# A minibinder against a lamin tail domain protein

The target was a lamin tail domain-containing protein from Flavobacteriales, possibly a single domain of it.

Target sequence: MKIHLIIMLFSLLPTIDTQAQEPQLVIKTIMAKGSISVNEFGNQADWIEIENTSNEAVDLGTDKWYISDNPKRPRKYKLPKMVIAPQQSIIVWCDDEGRVKKEIHANFKLSSSGETIVLSCKKDDEIKVIDSVSYQPSDIDVQMAICRTENGLEYKQLPNK

Starting binder: MPDLDIPGYDEAFEYRYREDGRDYVEYVYADENDEEAVEEAFDRADEYYEKYGGAYHKIYERR

Predicted structure:
Amino acid sequence: MKIHLIIMLFSLLPTIDTQAQEPQLVIKTIMAKGSISVNEFGNQADWIEIENTSNEAVDLGTDKWYISDNPKRPRKYKLPKMVIAPQQSIIVWCDDEGRVKKEIHANFKLSSSGETIVLSCKKDDEIKVIDSVSYQPSDIDVQMAICRTENGLEYKQLPNK
Amino acid sequence: MPDLDIPGYDEAFEYRYREDGRDYVEYVYADENDEEAVEEAFDRADEYYEKYGGAYHKIYERR
């Protein structure tokens, strides 16, 4: 008699599985060419925006997190220990400084000829790719960004201000 | 700049850090197909980052 309620719940399992696996952090924006943004050293540099898309804070110190411009070396740059609040972003300068001062500076630069950017997490001694964005050359010469939107990845010229 | 003409190694990991007001540079050489050596080089990068507050490291590949 009450067994019928249990059977009804199992009819929804496929839908639940496919929607429960959204990543908490994504590569939101890649400023890959002609950046006019000025880093703390006074230099114009390209950058990557990493966004926490979830309703929970993400503590980068709980696990090891990495950003890389080479899928064969996902651990190229370790992100600092910090907390990213729900719906908030961080900026990683791709200026080959490789230092953390007031701002985060990766040990690589971005290619205007295209490449693949990989966001990875090392948990329990296992590396998992959390997000990956590949981009190609573009005719946009200034403030050229690859933006994650509701329609997928889009190439945009960001404002000059 | 590391010397990538060393036989048997095709990657070099460069670590730069500052300790007690002095700058240090270390190099670790690895065969790119020696997965254990490459993993140890990245583990060292993580350890230096934790100890020295984001110590610089870079990979150089033999052409």

The 63-residue binder laid helix 1 across a basic surface of the target. Its Glu39, Asp43, Asp46 and Glu50 formed salt bridges among target Lys64, Arg75, Lys81 and Lys122, while Val38, Phe42 and Tyr49 added packing. Binder Glu11, on strand 1, paired with target Arg73, and strand 3 reached the loops bearing target Lys76, Asp96 and Asn107.

All structures and binding effects described here were computed rather than measured. Each trial mutated the parent sequence, meaning the best binder up to that point.

## 1. E11W/H57W

Predicted affinity decreased sharply. Binder Trp11 rested against target Arg73 but could not supply glutamate's salt bridge. Trp57 kept the backbone hydrogen bond to target Asn107, trading the one to Lys76 for packing against Tyr77 and Lys78. Binder Lys58 also lost its bridge to target Asp96. The added bulk apparently did not repay the polar losses.

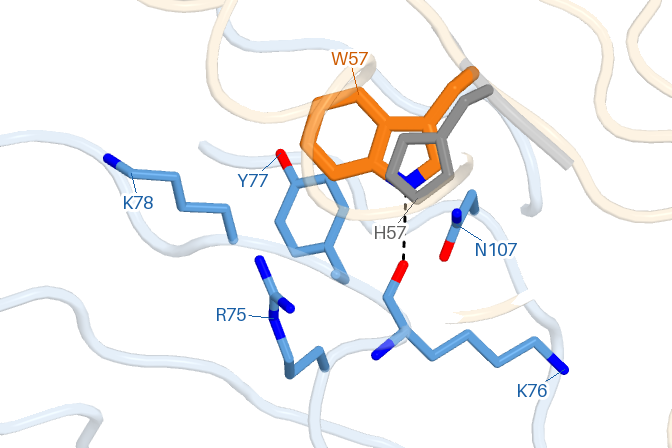
H57W near target Lys76, Tyr77, Lys78 and Asn107, with the old side chain gray, the new one orange and target residues blue. Only one of the repeated predictions is pictured each time, with dashes for its possible hydrogen bonds; the text follows the consensus of the predictions, so the two can differ.

## 2. F42D/D43Q/K58H

Computed binding went far down, and the binder shifted. Its Phe42 had lain against target Arg73, Arg75 and Lys76, whereas Asp42 engaged Lys64 and Tyr66, taking over polar bonds from binder Asp46. Gln43 gave up the bridges to target Arg75 and Lys122, and His58 exchanged target Asp96 for Asn107. Losing both a ring and a charge probably unseated the helix.

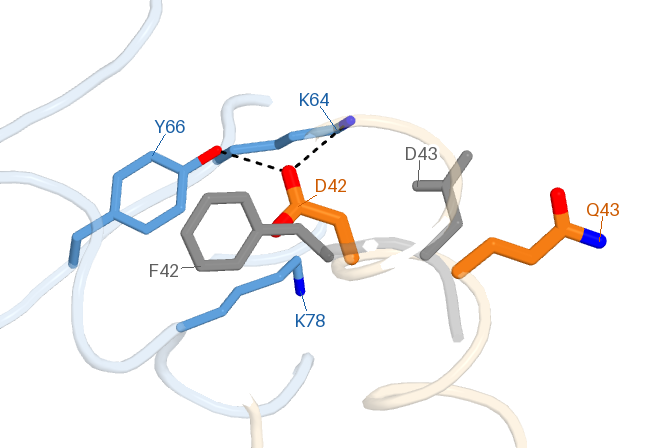
F42D/D43Q with target Lys64, Tyr66 and Lys78, the old binder overlaid on the new pose.

## 3. F42Y/D46L

This pair brought a large decrease in predicted affinity, and the binder could not be placed reliably. Its Asp46 had bridged target Lys64 and Arg75 and hydrogen-bonded to Tyr66. Leucine can do neither, making it a likelier cause than the hydroxyl added at position 42.

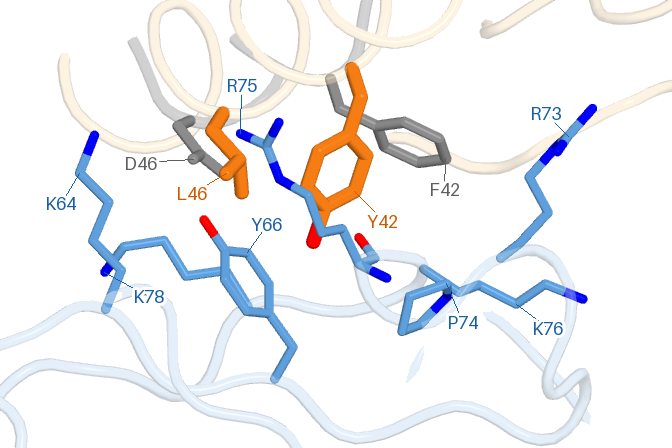
F42Y/D46L overlaid on the parent's pose, near target Lys64, Tyr66, Arg73 and Arg75.

## 4. E11T/Y49L/E50G

Computed binding went down steeply, leaving the binding mode uncertain. The mutations removed the acids facing target Arg73 and Lys81, along with the ring against Lys78 and Pro80. Glycine may also have destabilized helix 1.

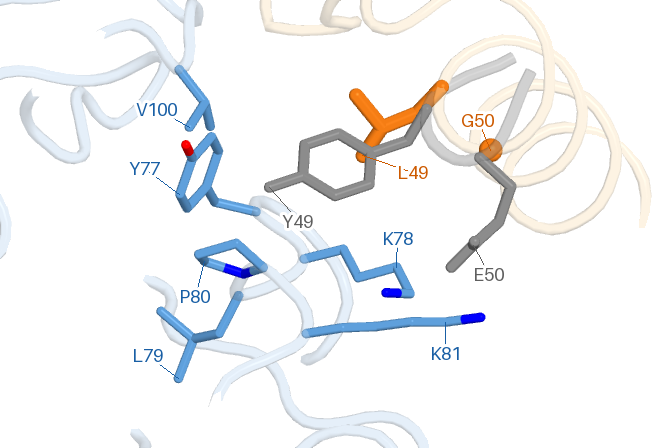
Y49L/E50G overlaid on the parent's pose, near target Lys78, Pro80 and Lys81.

## 5. E11D/E32K/E61D

Predicted affinity decreased. Binder Asp11 preserved the bridge to target Arg73, loop residue 32 still only grazed that arginine, and Asp61 lost a faint contact with target Asn70. These small changes explained little, though a lysine near a basic surface may have been unfavorable.

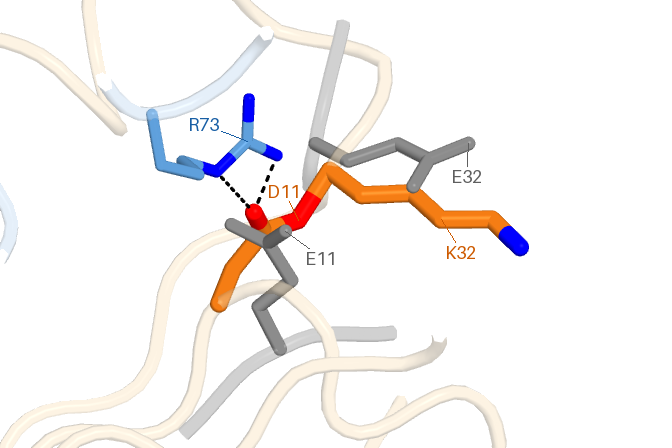
E11D/E32K beside target Arg73.

## 6. E32Q/Y49F/E50D

Computed binding stayed about level. Binder Phe49 kept tyrosine's contacts with target Lys78 and Pro80 and added Leu79 and Val100. The shorter Asp50 bridged target Lys78 instead of Lys81, while Gln32 remained marginal. This end of the helix seemed to tolerate similar chemistry, but the parent sequence was retained.

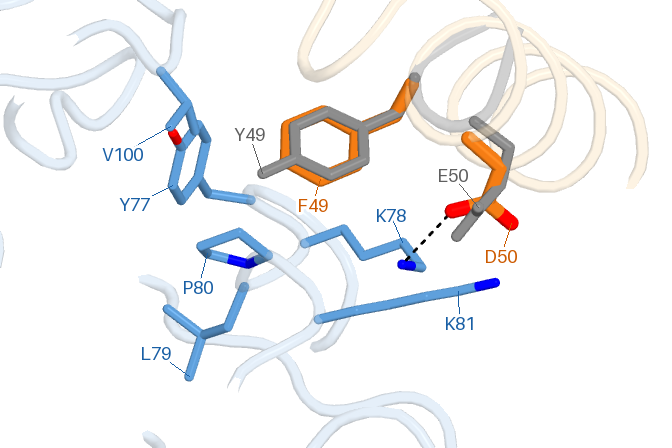
Y49F/E50D among target Lys78, Leu79, Pro80, Lys81 and Val100.

## 7. E39I/E50Q

A large drop in predicted affinity followed, with no dependable placement of the binder. Its Glu39 and Glu50 had paired with target Arg75 and Lys81. Neutralizing both presumably weakened the helix's attraction to the basic surface.

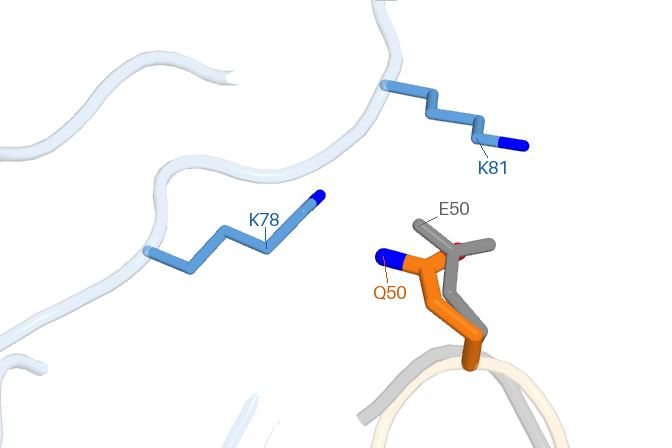
E50Q overlaid on the parent's pose, near target Lys78 and Lys81.

## 8. F42M/D46Y/I59W

Computed binding went down heavily, and the arrangement of the complex became unclear. Methionine replaced the ring against target Arg73, Arg75 and Lys76, while tryptophan enlarged a strand 3 residue that had touched Lys76. Tyrosine put neutral bulk where an acid had joined target Lys64 and Arg75. Both crowding and lost charge could have contributed.

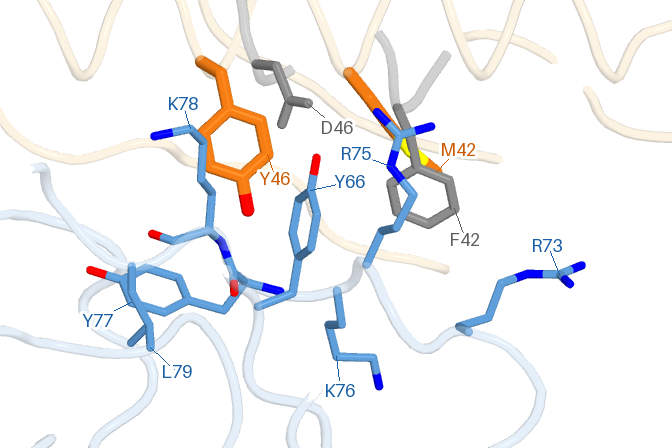
D46Y/F42M overlaid on the parent's pose, near target Tyr66, Arg73, Arg75 and Lys76.

## 9. E11H/E39K/D43Q

Predicted affinity decreased greatly, and no trustworthy pose emerged. The replaced acids had paired with target Arg73, Arg75 and Lys122. Binder Lys39 would also have brought positive charge toward target Arg75, probably turning attraction into repulsion.

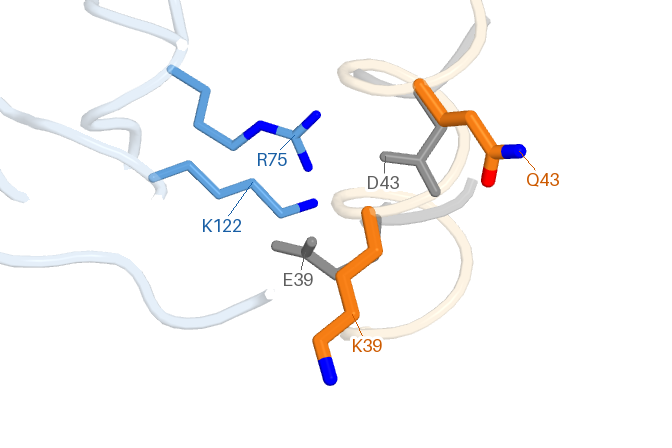
D43Q/E39K overlaid on the parent's pose, near target Arg75 and Lys122.

## 10. F42Y/D46E

Computed binding went down. Both new side chains kept their predecessors' contacts, but their extra length may have nudged the helix. Binder Asp43 lost target Lys122, and binder Tyr49 left target Lys78 and Pro80. New hydrogen bonds, from binder Tyr49 to target Tyr77 and binder Glu61 to target Asn70, evidently did not compensate. The milder loss than in trial 3 suggested that charge at position 46 mattered.

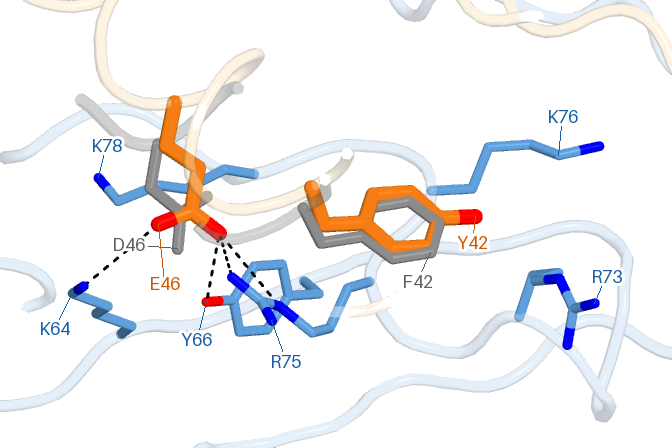
D46E/F42Y with target Lys64, Tyr66, Arg73 and Arg75.

## 11. Y24R/V38I/H57F

Predicted affinity increased, and this variant became the parent sequence. Binder Ile38 met target Arg73 as valine had, with a little more nonpolar surface. Phe57 lost the hydrogen bond to the backbone of target Lys76 but kept its own backbone bond to Asn107. Arg24, on strand 2, made no lasting target contact.

Binder Tyr49 traded its packing for a hydrogen bond to the backbone of target Gly98, and binder Glu61 bonded to target Asn70. The fit may have improved, but no single mutation could be credited.

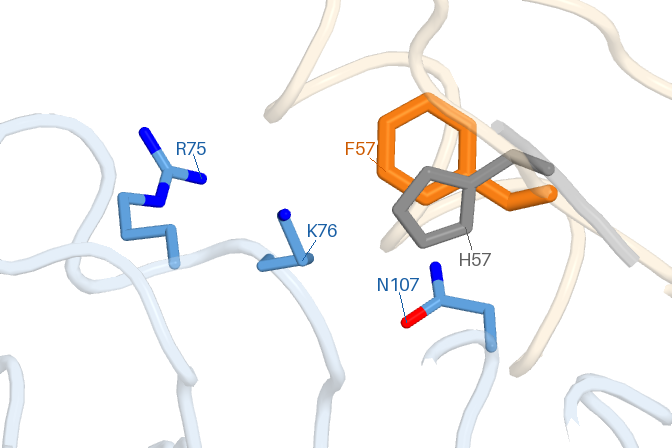
H57F near target Arg75, Lys76 and Asn107.

## 12. I38K/F42H/A55G

Computed binding went down sharply, and the binder's position was unresolved. Lysine and histidine replaced nonpolar side chains lying against target Arg73 and Arg75, probably spoiling the packing and, in lysine's case, adding repulsion. Gly55 altered a loop that had only brushed target Gly98 and Arg99.

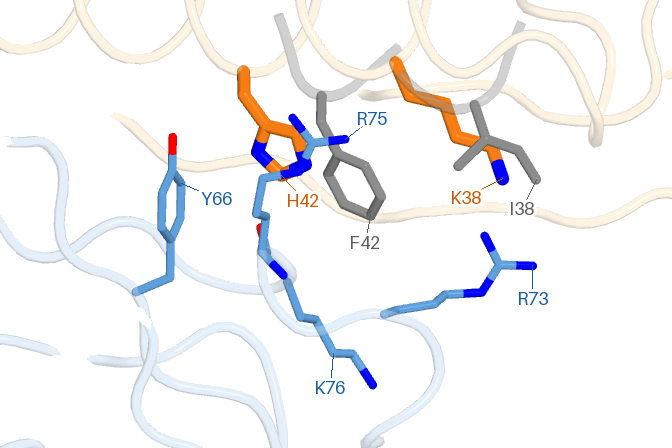
F42H/I38K near target Tyr66, Arg73, Arg75 and Lys76.

## 13. E11K/Y49M/K58R

The result was a decrease in predicted affinity. Binder Lys11 set a like charge beside target Arg73 in place of a salt bridge, and Met49 lost the bond to target Gly98. Arg58 kept the bridge to target Asp96 and added a bond to its backbone, so the other two mutations seemed likelier causes. Binder Ile59 and Glu61 also lost their contacts.

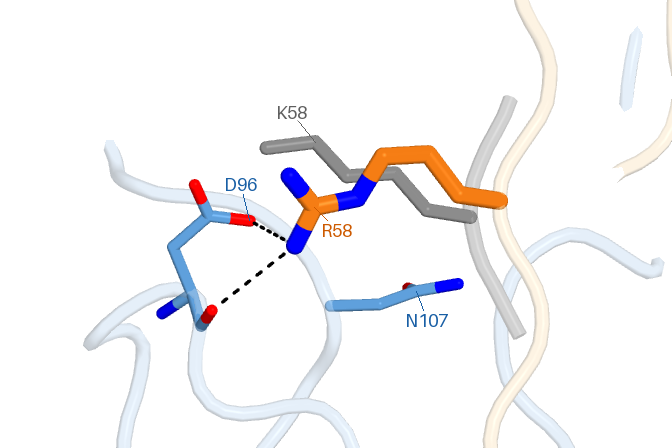
K58R with target Asp96 and Asn107.

## 14. D46L/E61M

Computed binding went far down, with no credible docking arrangement. Met61 removed the group that had bonded to target Asn70, and Leu46 removed the acid serving target Lys64, Tyr66 and Arg75. The echo of trial 3 pointed toward position 46, although it was never changed alone.

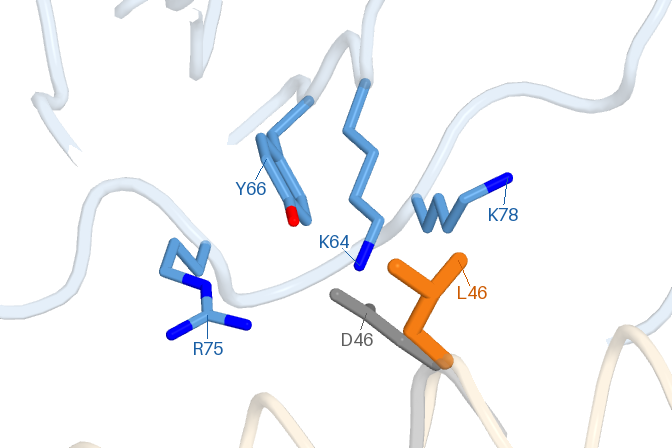
D46L overlaid on the parent's pose, near target Lys64, Tyr66, Arg75 and Lys78.

## 15. M1P/G53P

Predicted affinity increased, and both prolines were carried into the parent sequence. Neither loop position contacted the target steadily, before or after. Elsewhere, binder Phe42 regained contact with target Lys76, and binder Tyr56 reached target Arg99. Proline restricts the backbone, so Pro53 may have steadied the loop leading into strand 3, though its effect was not separated from that of Pro1.

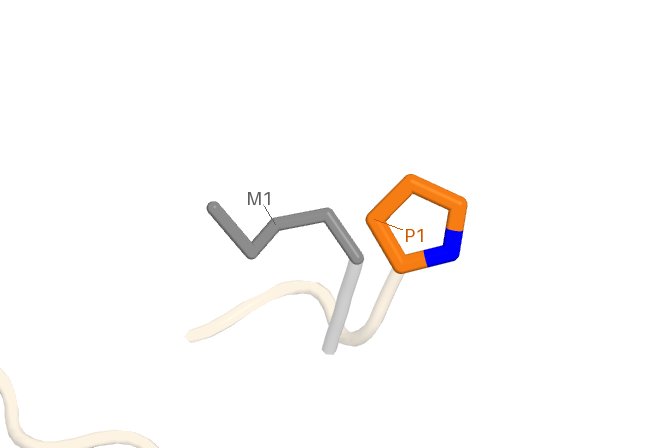
M1P, with no target residue close enough to be drawn.

## 16. E32L/A55Q

Computed binding went down by a wide margin. Binder residue 32 lost a backbone hydrogen bond that it made to target Arg73 in the parent, and Gln55 lost alanine's light contact with target Gly98 and Arg99. Binder Phe42 slipped from target Lys76, and binder Tyr49 lost its bond to target Gly98. These loop changes may have disturbed the wider fit.

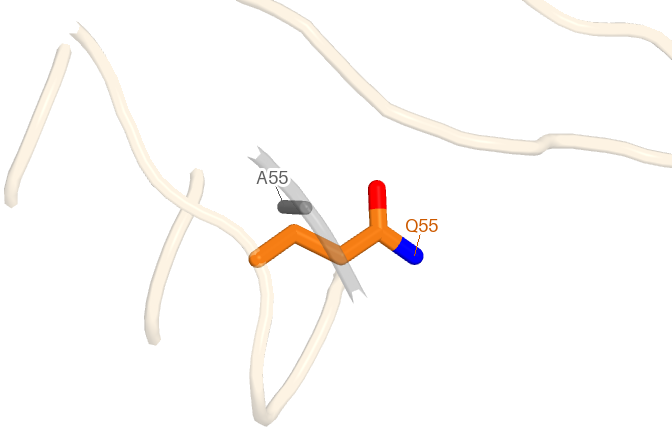
A55Q, with no target residue close enough to be drawn.

## 17. E35L/F42Q

Predicted affinity decreased. Binder position 35, in helix 1, had no stable target contact with either side chain. Gln42 touched only target Arg75, whereas phenylalanine had also covered Arg73 and Lys76, so the missing ring was the likelier cause.

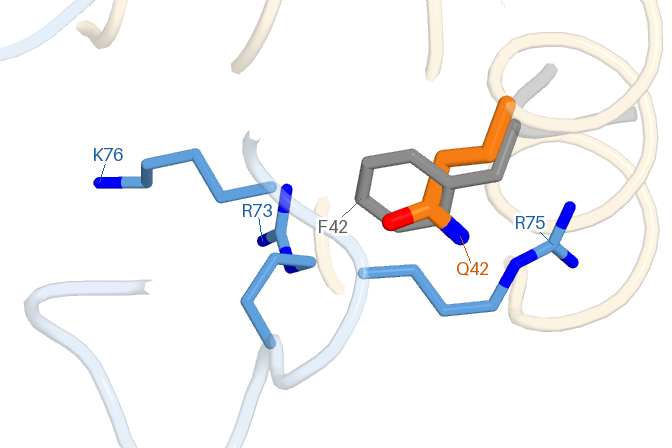
F42Q beside target Arg73, Arg75 and Lys76.

## What this target wants from a binder

The best design came from trial 15 and carried M1P/Y24R/V38I/G53P/H57F. Its predicted affinity was far higher than that of the start, and its interface was modelled with confidence.

Final binder: PPDLDIPGYDEAFEYRYREDGRDRVEYVYADENDEEAIEEAFDRADEYYEKYPGAYFKIYERR

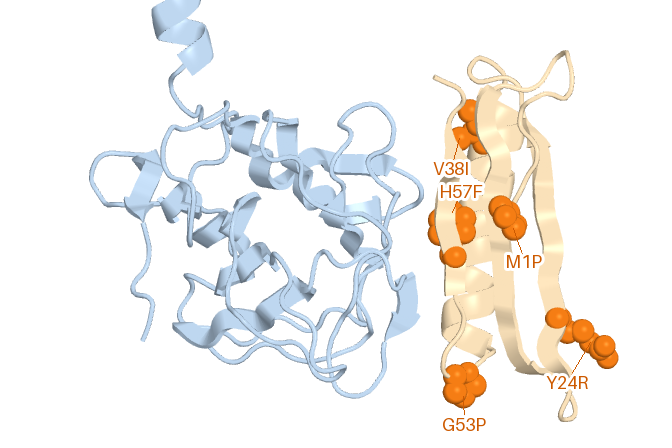
The final complex, with the target pale blue, the binder pale orange and side chains that differ from the start as orange spheres.

The predictions favored an acidic binder helix against the target's basic surface: Asp46 for Lys64, Tyr66 and Arg75, Glu39 and Asp43 for Arg75 and Lys122, and an acid at position 50 for Lys81 or Lys78. On strand 1, they favored Glu11 opposite target Arg73.

Among these charges, the preferred binder residues were Phe42 and a branched nonpolar side chain at 38, lying against the target's Arg73 loop, with a ring at 49. On strand 3, the best design used a backbone bond from position 57 to target Asn107, a positive charge at 58 for target Asp96, and Glu61 for target Asn70. It also had prolines at 1 and 53, away from the interface.

The predictions argued against neutralizing the helix's acids, placing lysine near target Arg73 or Arg75, and replacing binder Phe42 or Asp46, even with close relatives. Because mutations always came in groups, support was stronger for this overall pattern than for any single residue.